The target is a conserved domain protein from Eubacteriales.

Target sequence: MYFSSEYADVQLWKGKSLLTWKKRATFDNYRAPATAALELIRQHGCDMVIDARNGFEDEKEDVEWGFAFLLPEMAKSGCRKVWFIMNEVNDIAEEMDMWTAEFLKYFEVGKVDDPEKIGD

Starting nanobody, numbered sequentially along the chain: EVQLLESGGGEVQPGGSLRLSCAASGFTVSSYIMHWYRQAPGKQREWVSTIYRSGGTDYASSVKGRFTISRDNAKNTLYLQMSSLRAEDTAVYYCAKVHDWKIEYDPLLYWGQGTLVTVKP

Co-folded model of the target and the binder:
């Protein structure tokens, strides 16, 4: 486990930076796990997996930070593809459309409902 | 069956204009986020523009002010109006549909076959 908090876990998993959301997080509690995931990408030059099965509506300021800083830095650090793990039906579908459109500016994107569908 | 058929590419002088079309079948264009991408020889495919389900639009900085994405819902067709074309705009242009989450996709995008735009030096 590279990073762990009440809100999220971050680990190297199948050679990828895996960010697992556990509960709603804002500001520092949101940005610390996201930054830890970026640090793994910087260290390994790897792709990313975001487990959003416990996903939530983000604070607008955190979305802006993600768009302006996190995604560009991931792209500079060697990330080429991002997977989202999401339940088939969820309360954040419109939010995830906005995020995936932004991710698609930098990365290939995949969506799965089970982490075992992501290969090495 | 989903199909995306790009057309309108061709050869043009610097400063010229072209309108690319992407005729869609098997789905309703306005129900999905749609993109244009391009790929120059020997380079990675790059994002050009997005139209959201709401009709809002977004552009890469390299084309902002020169390119306009639009759609015609009656014809189920996506457009890219290109103006003030430059040699560096030479590429194969692709329209792409973003699959919704209800269907698992890896990769998430469904691509057309592309249309070539050549801007003369």
């Amino acid at each position: 486990m590279y990073f762990s908090s009440e809100y999220a876990d971050v680990q190297l998993w199948k050679g990828k930076s895996l960010l697992t959301w556990k509960k709603r997080a804002t500001f520092d509690n949101y940005r610390a796990p996201a930054t830890a995931a970026l640090e793994l990408i910087r260290q390994h030059g790897c792709d990313m997996v975001i487990d959003a099965r416990n996903g939530f509506e983000d604070e607008k300021e955190d979305v802006e930070w993600g768009f302006a800083f996190l995604l560009p830095e991931m792209a500079k650090s060697g990330c080429r593809k991002v997977w989202f793990i999401m339940n088939e039906v969820n309360d954040i579908a419109e939010e995830m459309d906005m995020w995936t459109a932004e991710f698609l500016k930098y990365f290939e994107v995949g969506k799965v409902d089970d982490p075992e569908k992501i290969g090495d | 069956e989903v199909q995306l058929l790009e057309s309108g590419g061709g050869e043009v002088q610097p400063g010229g204009s072209l309108r690319l079309s992407c005729a869609a079948s098997g789905f309703t264009v306005s129900s999905y986020i749609m993109h244009w991408y391009r790929q120059a020889p020997g380079k990675q495919r790059e994002w050009v523009s997005t139209i959201y389900r709401s009709g809002g639009t977004d552009y890469a900085s390299s084309v902002k002010g020169r390119f306009t994405i639009s759609r015609d819902n009656a014809k189920n067709t996506l457009y890219l109006q290109m103006s003030s074309l430059r040699a560096e705009d030479t590429a194969v242009y692709y329209c792409a549909k973003v699959h919704d989450w209800k269907i698992e996709y890896d990769p998430l995008l469904y691509w057309g076959q592309g249309t070539l735009v050549t801007v003369k030096p």

Every structure and every effect on binding described here comes from computation, with no experiment behind it.

The first variant changes Y to F at position 52 in the binder's CDR2, and predicted affinity increases. Y52 only grazes target A101 and K105. Without the hydroxyl, the ring settles against A101, while binder I33 loses its contact there. A nonpolar ring plausibly suits this small helical residue. The variant becomes the template, the best design so far, on which further mutations are made.

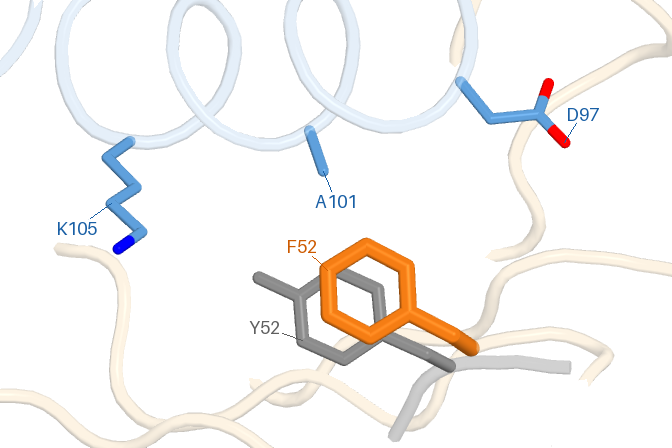
Y to F at position 52, with the old side chain in gray, the new one in orange, and target D97, A101 and K105 in blue. Here and below, any dashes link polar atoms that lie close in one sampled model; the text goes by what most predictions agree on, which may be fewer bonds.

Next door, R to F at position 53 gives a much poorer predicted binder. R53 forms a salt bridge with target D97, which a phenyl ring cannot replace. The variant has no reliable modelled placement on the target, so blaming the lost charge pair is an inference from the template.

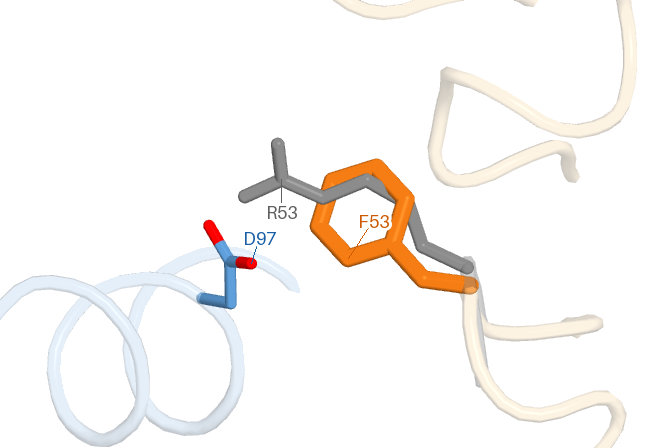
R to F at position 53, overlaid on the template's pose beside target D97.

In CDR3, E to S at position 104 is predicted to be advantageous. E104 rests against target V112 and forms a salt bridge with K117, but it also brings its negative charge close to target D113. Serine keeps only the hydrogen bond to the D113 backbone. Relief from repulsion may outweigh the lost contacts, and S104 joins the template.

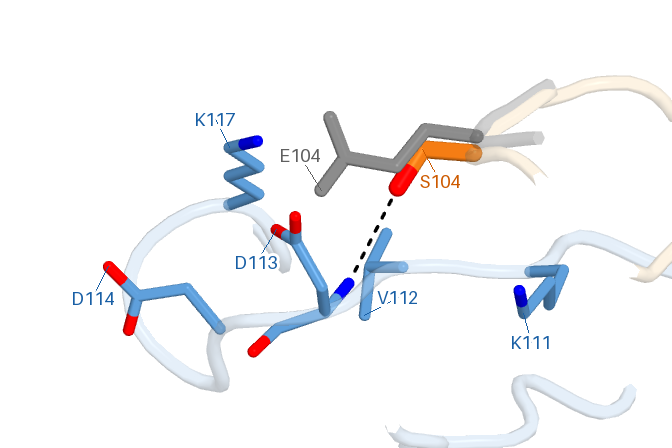
E to S at position 104, with target K111, V112, D113, D114 and K117.

With D to L at position 106, also in CDR3, predicted affinity decreases sharply. The aspartate makes a salt bridge with target K81, hydrogen-bonds to W83 and lies against G110, though it sits near the acidic E108. Leucine's side chain can make neither polar interaction, which may be why no convincing complex emerges. D106 stays.

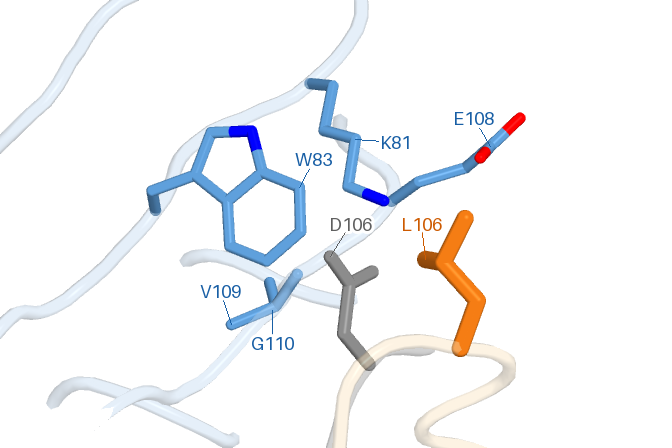
D to L at position 106, with target K81, W83, E108, V109 and G110.

Changing L to N at position 109, near the end of CDR3, is computed to be highly unfavorable. In the template, this leucine makes a hydrophobic contact with L104 on a target helix. A polar amide is probably a poor partner for that surface, although the variant's structure is too uncertain to show it. The template keeps its leucine.

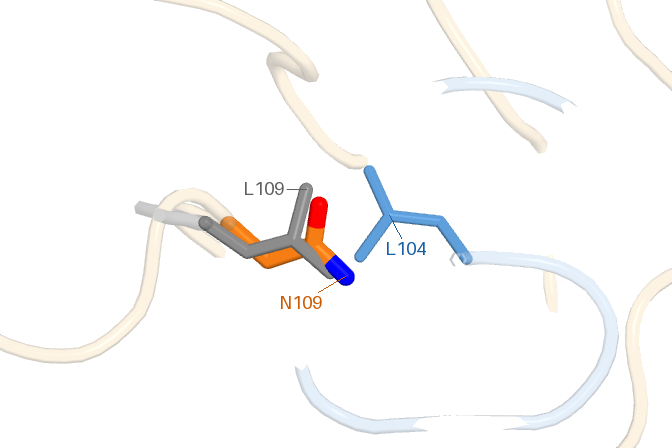
L to N at position 109, beside target L104.

The next variant takes P to D at position 107 in CDR3, and predicted binding is improved. The local contacts do not explain this: both residues lie against target E108, and aspartate adds a like charge beside it.

Elsewhere, binder W101 gains packing with target F84 and T100, plus a hydrogen bond to T100. Meanwhile, binder S104 loses its hydrogen bond to target D113, and binder D106 loses its salt bridge to K81 and hydrogen bond to W83. Removing the rigid proline may let the loop shift and seat the tryptophan better. D107 is carried forward.

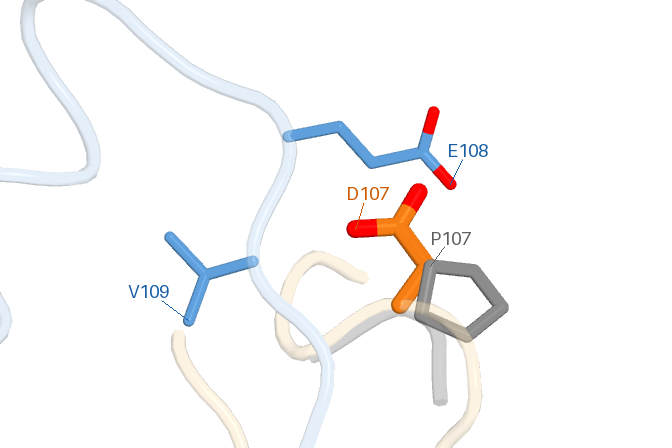
P to D at position 107, with target E108 and V109.

W to Y at position 101 is predicted to be severely damaging. This CDR3 tryptophan nestles among target F84, M86, I92, M96, T100 and K111, a largely hydrophobic pocket built from strand, loop and helix. Tyrosine's smaller ring probably cannot fill the same space, though the variant yields no dependable pose to inspect. W101 is retained.

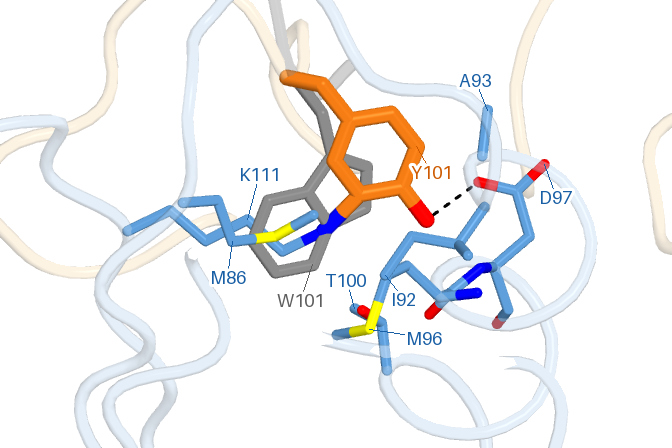
W to Y at position 101, among target M86, I92, A93, M96, D97, T100 and K111.

Back in CDR2, D to Y at position 58 greatly reduces predicted binding. D58 pairs with target K105 in a salt bridge, despite the nearby negative charge of target E102. Tyrosine removes the charge and adds bulk. With no trustworthy model of the complex, this variant cannot separate those effects, and it is set aside.

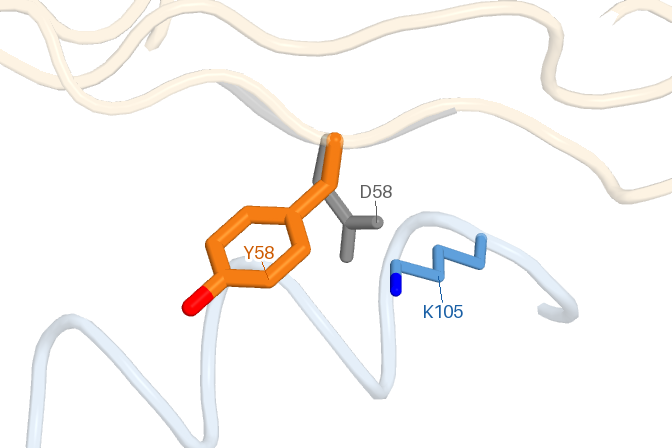
D to Y at position 58, overlaid on the template's pose beside target K105.

D to L at position 106 returns, now on the template carrying D107, and gives a poorer predicted binder. Here aspartate and leucine both lean on target W83 and hydrogen-bond to K81 through their backbone, so the contacts do not explain the preference. The penalty is milder than before, perhaps because D106 has already lost its side-chain bonds. The aspartate again stays.

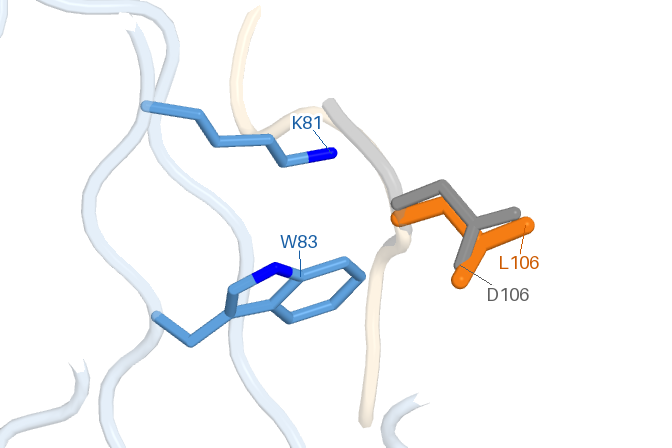
D to L at position 106, with target K81 and W83.

Predicted affinity increases with I to E at position 103 in CDR3. Isoleucine only brushes target K111, whereas E103 hydrogen-bonds to it through the binder's backbone. An acidic residue may be more at home near this lysine, but no salt bridge appears, so the benefit could also come from backbone positioning. E103 enters the template.

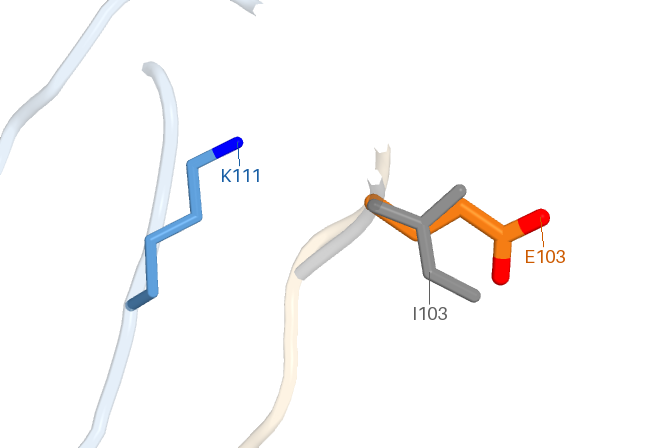
I to E at position 103, beside target K111.

R to V at position 53 is computed to be strongly unfavorable. In this template, arginine hydrogen-bonds to the backbone of target I92 as well as pairing with D97. Valine makes no lasting contact. Binder W101 gains a hydrogen bond to D97, but binder F52 and V98 lose their packing against target D97 and L104, respectively. Together with the phenylalanine variant, this suggests that the site needs arginine's reach and charge, and R53 remains.

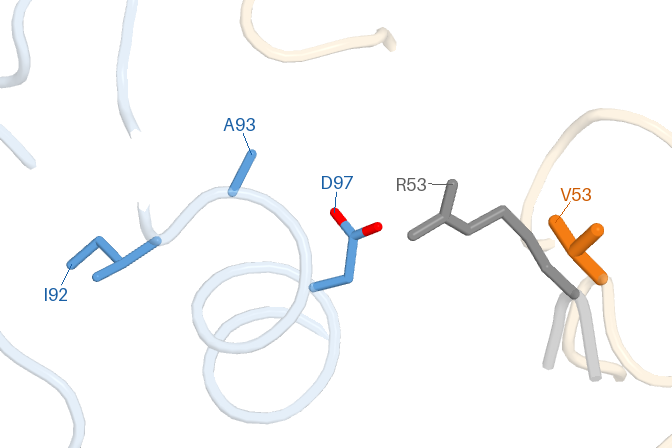
R to V at position 53, with target I92, A93 and D97.

After F to R at position 52, predicted binding is greatly reduced. F52 lies against target D97 and A101, while arginine finds no stable partner, even though binder I33 regains its contact with A101. A flexible, charged chain seems a poor substitute for a flat ring on this helix, so the template is unchanged.

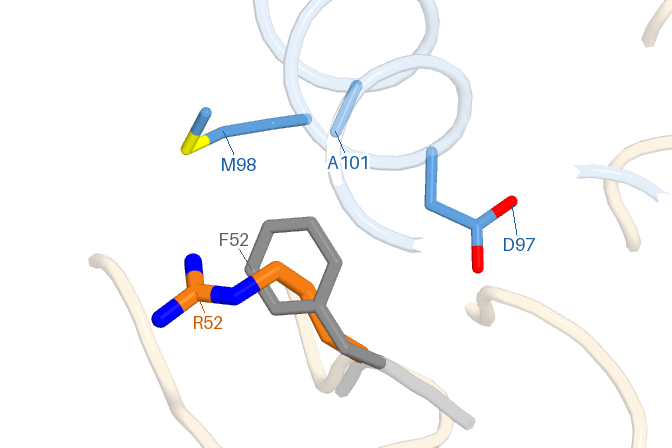
F to R at position 52, with target D97, M98 and A101.

F to Y at position 52 restores the starting residue, and predicted affinity decreases. Tyrosine hydrogen-bonds to target K105 but gives up the packing against D97 and A101. Binder I33, S104 and L108 pick up contacts with target A101, V112 and K111, respectively, without making up the difference. Close ring packing appears to be worth more here than a hydrogen bond, and F52 is kept.

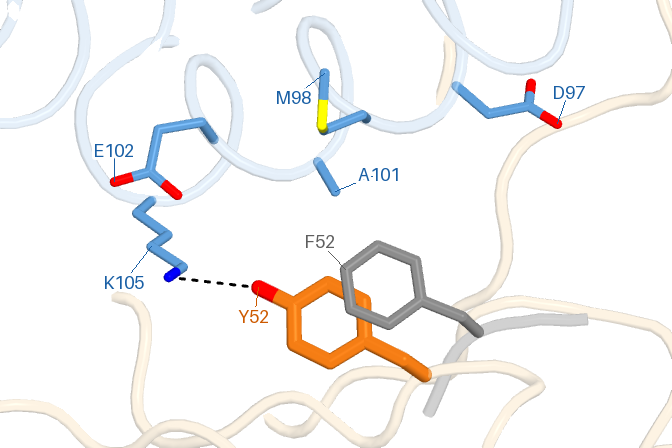
F to Y at position 52, with target D97, M98, A101, E102 and K105.

The variant with W to S at position 101 is a far poorer predicted binder. Serine preserves the backbone hydrogen bond to target K111 but loses all the packing in the pocket. Binder S104 regains its bond to target D113, while binder F52 loses touch with D97. As with tyrosine, the likely problem is too little nonpolar bulk, and the tryptophan stays.

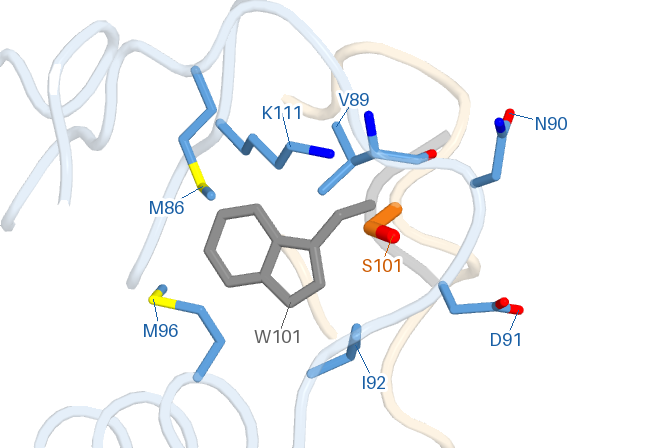
W to S at position 101, among target M86, V89, N90, D91, I92, M96 and K111.

D to N at position 58 is predicted to be very damaging. Asparagine avoids the like-charge encounter with target E102, but the salt bridge to K105 dwindles to a glancing contact. Because the two side chains are nearly the same size, lost charge is the likely cause, which also fits the tyrosine variant. D58 is retained.

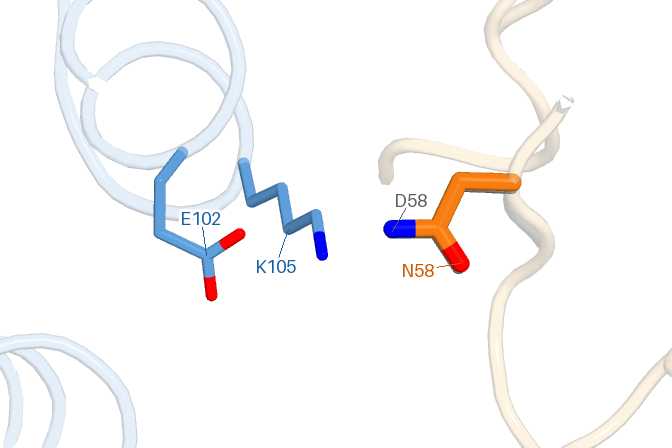
D to N at position 58, with target E102 and K105.

The best design combines Y to F at position 52, I to E at position 103, E to S at position 104 and P to D at position 107. It is a far better predicted binder than the start, with a confidently modelled interface.

Final sequence: EVQLLESGGGEVQPGGSLRLSCAASGFTVSSYIMHWYRQAPGKQREWVSTIFRSGGTDYASSVKGRFTISRDNAKNTLYLQMSSLRAEDTAVYYCAKVHDWKESYDDLLYWGQGTLVTVKP

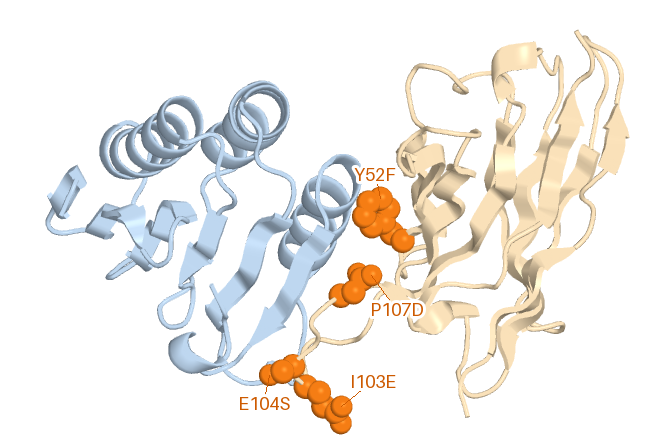
The final complex, with the target in pale blue, the binder in pale orange and the side chains that differ from the start as orange spheres.

Against this target, the predictions favor hydrophobic anchors supported by well-placed charges. In CDR3, they call for tryptophan at position 101 to fill the pocket around target M86, I92 and M96, and leucine at 109 against target L104. Binder Y105 and L108 add backbone hydrogen bonds to the target strand at K111 and V109, though no variant tests them. In CDR2, the preference is for phenylalanine at 52 against the helix, arginine at 53 for target D97, and aspartate at 58 for target K105.

Around these anchors, predicted binding is best with glutamate at binder position 103, a small neutral serine at 104 near target D113, and aspartates at 106 and 107. The predictions argue against shrinking W101, removing the charge at 53 or 58, putting leucine at 106, or making position 52 or 109 more polar.